Client: My target is a cytidine deaminase from Gammaproteobacteria: MIISKPQPPMIELAYEMVQHAYAPYSGYRVGACVETEDGCLFGGCNVENLAFGSTMCAERNAIAAMIAAGKRTIRSMALVGSGDQLCFPCGACRQVMREFARPNVPIYLLDINKGHVQTAILDWLLPMPLEGFQKQKEQLTRTK

The starting design is a 67-residue minibinder: QSRAEVRRDAKEMSRIIKERELSMDEAKELKYEYAAKYDPGYPNYEYFANYLAIQAHKALEELEERR

A model of the two together, with the target as the first chain:
Amino acid sequence: MIISKPQPPMIELAYEMVQHAYAPYSGYRVGACVETEDGCLFGGCNVENLAFGSTMCAERNAIAAMIAAGKRTIRSMALVGSGDQLCFPCGACRQVMREFARPNVPIYLLDINKGHVQTAILDWLLPMPLEGFQKQKEQLTRTK
Amino acid sequence: QSRAEVRRDAKEMSRIIKERELSMDEAKELKYEYAAKYDPGYPNYEYFANYLAIQAHKALEELEERR
């Protein structure tokens, strides 16, 4: 389970989604592919809006397609950005993914230029919630 | 808190994972111990945490491939 690799159709769909992205304001295009527990694939790309809070991220669009098809459980996700560095999902997108995924679900971070794949485990990327002073205090006492 | 510091920490963390043959759970705990050096209020915290997470998983992959 430590070593896993994305299936070729998943990689192809994520790259295709980059081509469809609507990102005139940032120039950053992102493609995503969600693989369901039963092996179905759903693509998504980012759709920017001038009102930044109305921007739709690639990960959420892929998840929305999965849900609209009646699927609920993510087995893996592939993510690719158009920049020079690997595209990490932001905290909000990680939280949305966590709703439909087991903690150890792999996220494949694809390099658009070189074809390299780095793997992240979803639950390792979620930041500790900064929901209150008490949680920060508990973190400090754990490092004693 | 710099990119050079996190790269040095990631190399040390990766070495420990591979030399001590840590389990997935142990490597996750070690990753969080290294991440605790960094203040979550700093603007680069998520980058550093994500970098450490990727390097810890890569170290586990390399360990498994040694068999």

How does it sit?

Consultant: The structures and outcomes here are all model predictions, untested by experiment. The binder uses its second and third helices. Its M24, K28, K31, A53, A56 and L60 gather around target W124, and K28 forms a salt bridge with target D123. Along the third helix, binder N50 meets target F88 and L125, I54 meets F88, Q118 and A120, and H57 meets T119 and I121. Binder E61 and E64 rest against target I3.

Client: Does the first trial, N50L/E61K, improve binding?

Consultant: No, it makes predicted binding far worse. Binder N50 lies against target F88 and L125, and E61 against I3, but the variant has no reliable placement. Either losing the polar amide or reversing the charge could be responsible. We keep the starting design.

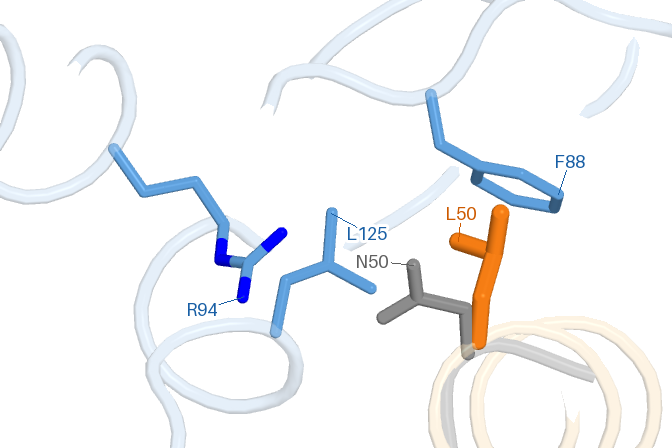
N50L near target F88, R94 and L125, with the variant laid onto the earlier pose, the old side chain gray, the new one orange and target residues blue. These views use one predicted model apiece and draw its polar contacts as dashes; the text follows the consensus of the predictions, so the two can differ.

Client: What verdict would you give I54V/H57T?

Consultant: Favourable; predicted binding goes up. Binder V54 keeps the contacts with target F88, Q118 and A120, while T57 keeps T119 and I121 and adds I3. Binder E61 gains a hydrogen bond to target T119, E65 gains a salt bridge with K5, and E64 shifts from I3 to the M1 backbone. Smaller side chains may let the helix settle closer to the target's strand. Both edits enter the best design so far.

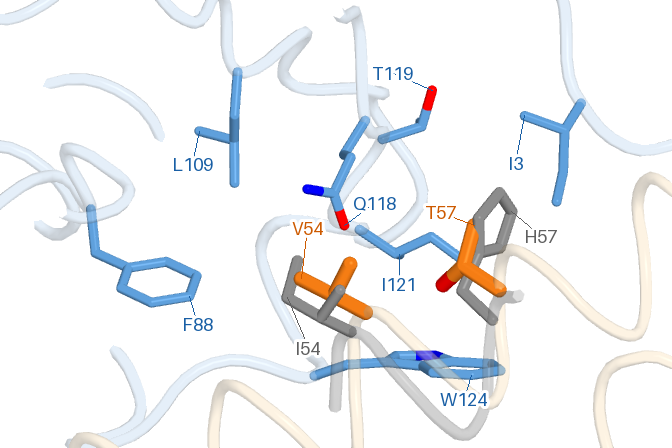
I54V/H57T beside target I3, F88, Q118, T119 and I121.

Client: Which direction does affinity move with M24F/Y32R?

Consultant: Upward, in the prediction. Binder F24 retains target M1-side neighbours I121 and W124, and trades I2 for M1 and N104. An aromatic ring plausibly suits this largely nonpolar patch. Binder Y32 by now only grazes the target, and R32 has no lasting contact. Binder T57 loses target I3 and E64 loses M1. Neither edit is isolated, and both carry forward.

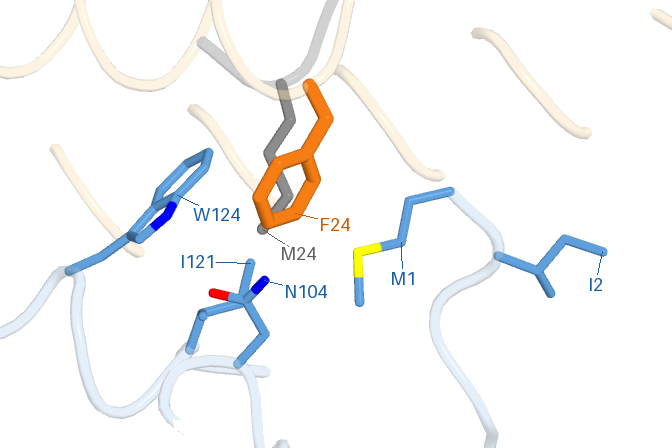
M24F among target M1, I2, N104, I121 and W124.

Client: If I introduce P40S/V54F, what happens to binding?

Consultant: Predicted binding drops sharply, and the variant cannot be placed with confidence. Binder V54 fits against target F88, Q118 and A120, where phenylalanine may be too bulky. Binder P40 is in a loop off the interface, but replacing it could affect the fold. Neither edit is kept.

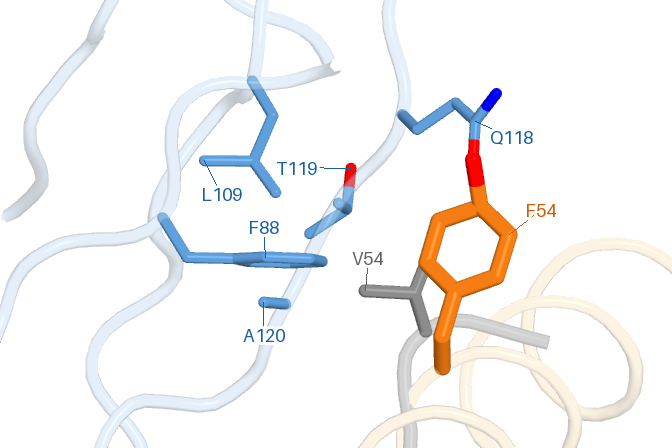
V54F beside target F88, L109, Q118, T119 and A120.

Client: Any binding penalty from L60K?

Consultant: Yes, a large predicted penalty. Binder L60 nestles against target I3 and W124, whereas lysine only brushes them. Binder A27 and A56 pick up W124, and target A120 passes from V54 to T57, but this does not compensate. As a lone edit, it suggests this site wants a hydrophobic side chain. Leucine stays.

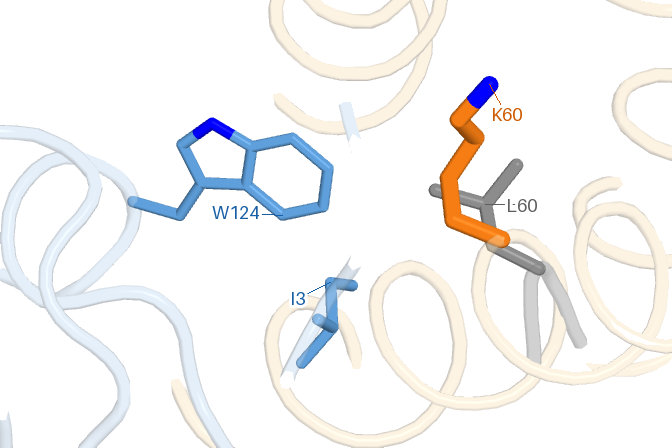
L60K next to target I3 and W124.

Client: Does N50Y undermine what the best design so far does well?

Consultant: Yes, severely, according to the prediction. Binder N50 sits against target F88 and L125 and now also donates a hydrogen bond to the L126 backbone. With tyrosine, no dependable pose emerges. Its ring is probably too large to put a polar group in the same spot, so asparagine stays.

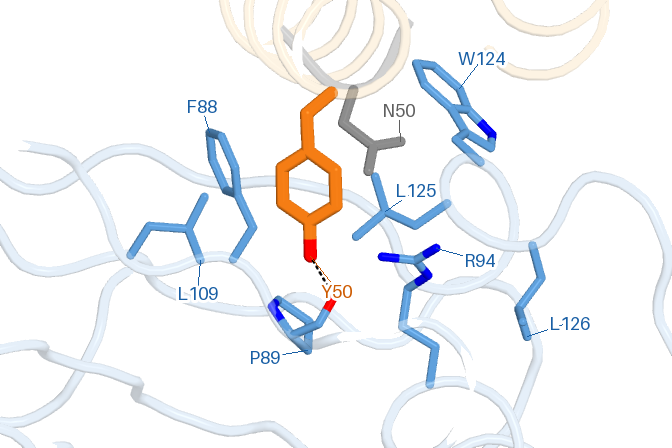
N50Y amid target F88, R94, W124, L125 and L126.

Client: Does Y45M/E65W improve binding?

Consultant: No, it makes predicted binding worse. Binder Y45 leans on target L126, a contact methionine loses. W65 lies against target K5, which E65 only skims in this model, but tryptophan offers no opposite charge. The lost L126 contact is a plausible cause, though the pair leaves that unsettled. Both edits are dropped.

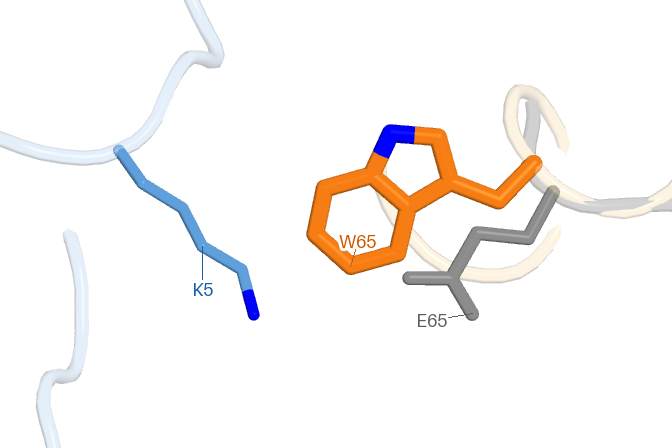
E65W beside target K5, with the old binder laid onto the new pose.

Client: What is your verdict on K31I/E61A?

Consultant: Unfavourable; predicted binding goes down. Binder I31 still touches target W124 but lacks lysine's hydrogen bond to its backbone. A61 still touches target I3 but cannot hydrogen-bond to T119. Despite small gains around target D123 and W124, binder Y45 loses L126 and V54 loses A120. Either edit could contribute, and neither is kept.

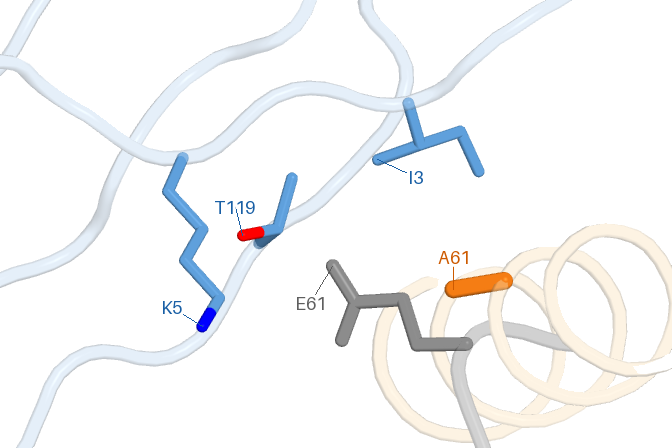
E61A near target I3, K5 and T119.

Client: Which way does affinity move with F24Y/K31V?

Consultant: Downward, as modelled. Binder Y24 gains a hydrogen bond to target W124 but loses N104. V31 keeps touching W124 without the backbone hydrogen bond. Valine, like isoleucine, branches close to the backbone, which tends to suit helices poorly and may matter here. The best design so far is unchanged.

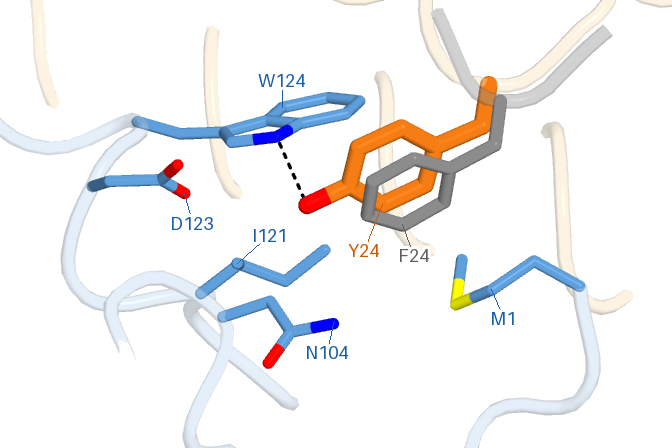
F24Y among target M1, N104, I121, D123 and W124.

Client: Suppose I introduce A27M/N50D. What happens?

Consultant: Predicted binding falls steeply, leaving no trustworthy pose. Binder A27 sits at the edge of target W124, where methionine may not fit. D50 is about asparagine's size, but it cannot donate the hydrogen bond to the target L126 backbone, and it puts a charge beside F88 and L125. Either could do the damage, and both are discarded.

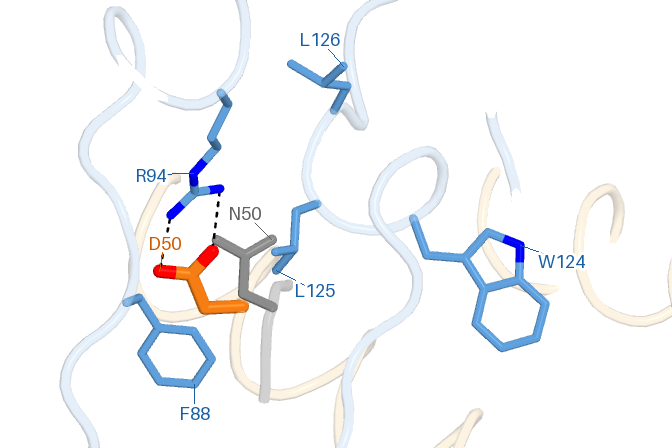
N50D near target F88, R94, W124, L125 and L126.

Client: Is there a penalty from K31M/F48N?

Consultant: None; it's a predicted bonus. Binder M31 lies against target W124, and R32 gains a hydrogen bond to the D123 backbone. Methionine gives up lysine's hydrogen bond just as isoleucine and valine do, so that bond appears dispensable. A flexible, unbranched chain may be what suits the tryptophan. Binder position 48 has no lasting target contact either way, but it could still contribute. Both edits join the best design so far.

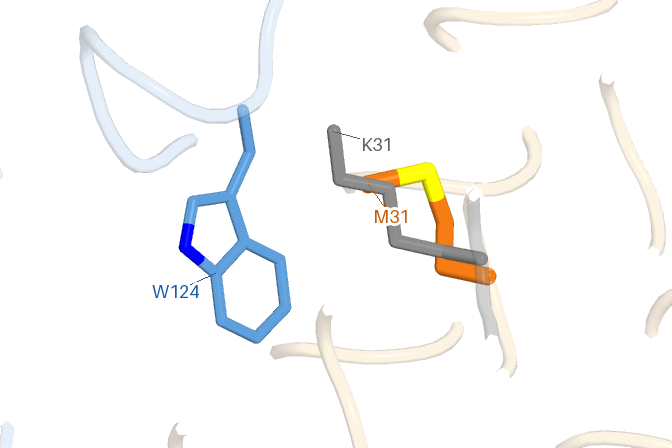
K31M against target W124.

Client: Does A4E/R32Y undermine that design?

Consultant: Yes, it is predicted to bind less well. Binder position 4, in the first helix, is off the interface with either residue, and Y32 hydrogen-bonds to the target D123 backbone just as R32 does. The contacts don't explain the loss. A4 and R32 stay.

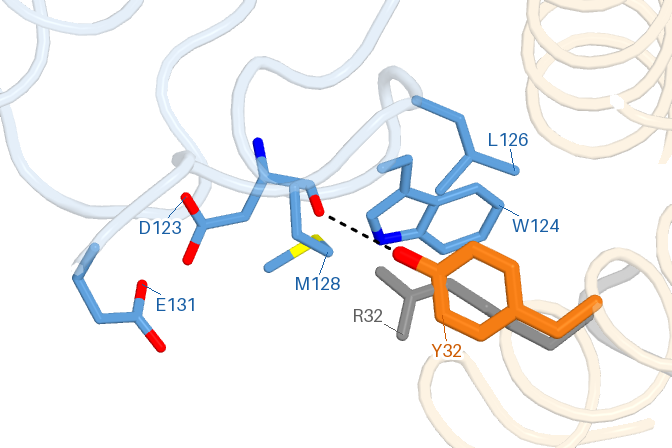
R32Y near target D123, W124, L126, M128 and E131.

Client: Does A27F/K28V improve binding?

Consultant: No, predicted binding is far worse, with no convincing placement. Binder K28 pairs with target D123 and lies along W124, and valine can neither form that salt bridge nor reach as far. Phenylalanine at binder position 27 may also crowd W124, as suspected for methionine. The causes can't be separated, and neither edit is kept.

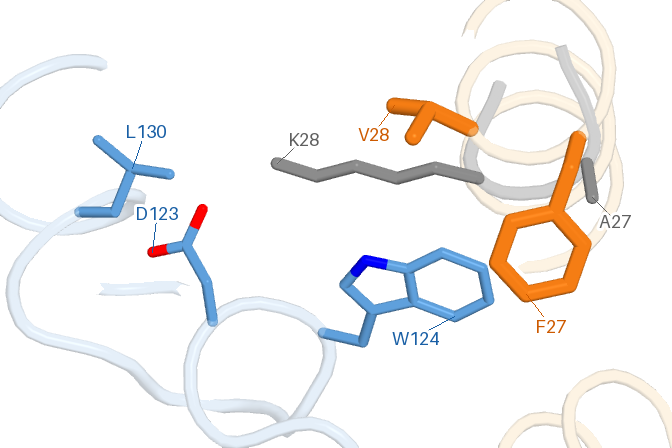
A27F/K28V near target D123, W124 and L130, with the variant laid onto the earlier pose.

Client: How would you judge T57S/E65R?

Consultant: Strongly unfavourable; predicted binding goes well down. Binder S57 hydrogen-bonds to the target T119 backbone but loses threonine's snug contact with T119 and I121, perhaps for want of the methyl group. Binder E65 forms a salt bridge with target K5 here, whereas R65 makes no lasting contact and may be repelled. T57 and E65 stay.

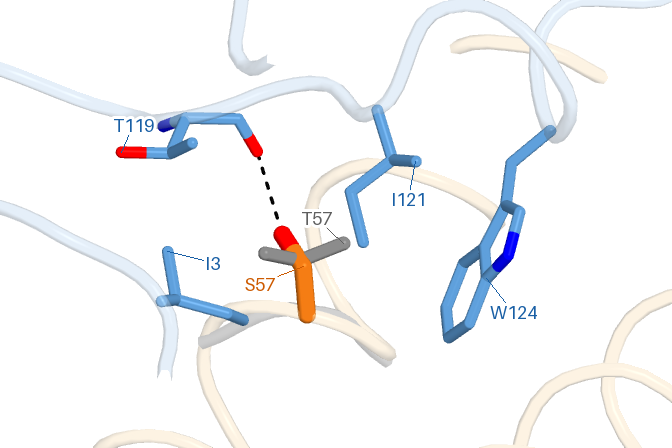
T57S beside target I3, T119, I121 and W124.

Client: Where does affinity go with F24L/A53L?

Consultant: Sharply downward in the prediction, and the pose becomes uncertain. Binder F24 spans target M1, N104, I121 and W124, which leucine may cover less well. Binder A53 sits directly against W124, so a larger residue there could push the helix away. Both edits are set aside.

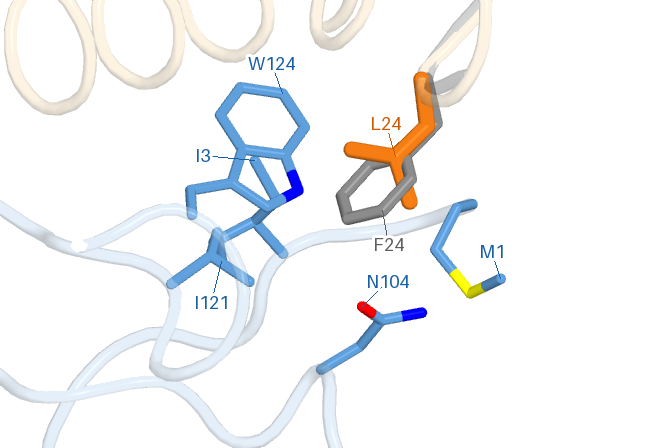
F24L near target M1, N104, I121 and W124, with the variant laid onto the earlier pose.

Client: What happens to binding if I introduce A35V?

Consultant: Predicted binding increases. Binder A35, in the second helix, has no lasting target contact, while valine just reaches target L126. Binder E46 also comes to rest against L126. The gain belongs to this edit, though the direct contact is light, so valine may act partly by adjusting its neighbours. It carries forward.

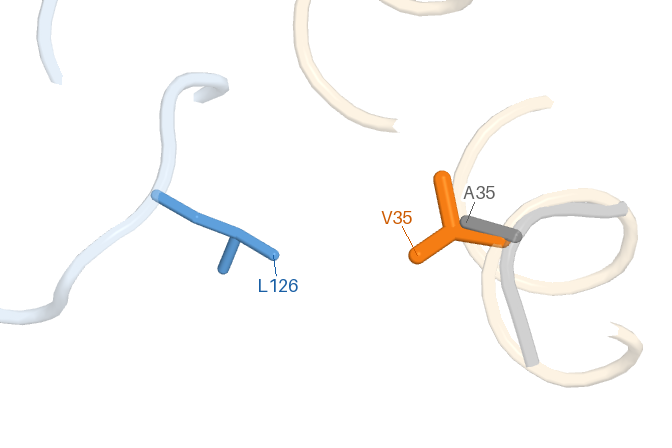
A35V near target L126.

Client: Which design is best overall?

Consultant: The one carrying M24F/K31M/Y32R/A35V/F48N/I54V/H57T. It has a confidently modelled interface and is predicted to bind far better than the start.

Its sequence is: QSRAEVRRDAKEMSRIIKERELSFDEAKELMREYVAKYDPGYPNYEYNANYLAVQATKALEELEERR

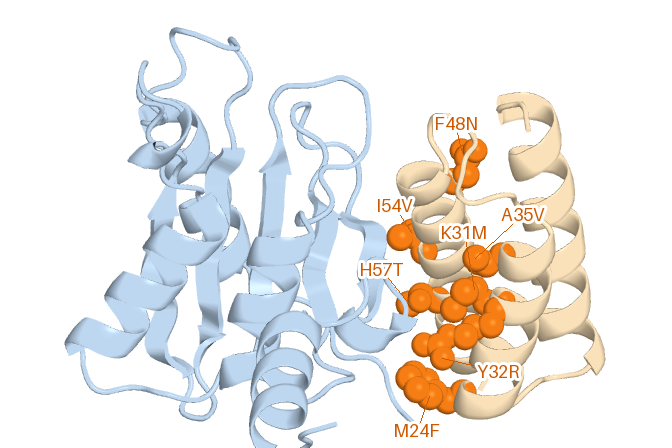
The final complex, with the target pale blue, the binder pale orange and side chains that differ from the start as orange spheres.

Client: So what does this target want from a binder?

Consultant: The predictions favor nonpolar cover around target W124, from binder F24, M31 and L60, with small alanines at 27, 53 and 56. Along the target's strand from Q118 to I121, they favor compact V54 and T57. At target F88, L125 and L126, they favor binder N50, a small neutral donor to the backbone. Binder Y45, A49 and V35 border target L126, and Y47 meets Q85, F88 and the L86 backbone.

Polar partners complete the interface: binder K28 and R32 with target D123, E46 with R94, E61 with T119, and E65 with K5.

The clearest things to avoid are lysine at binder position 60 and tyrosine at 50, each predicted to be very costly alone. Paired edits also caution against other replacements for N50, bulk at 27, 53 or 54, valine or isoleucine at 31, and removing or reversing the charges at 28, 61 and 65.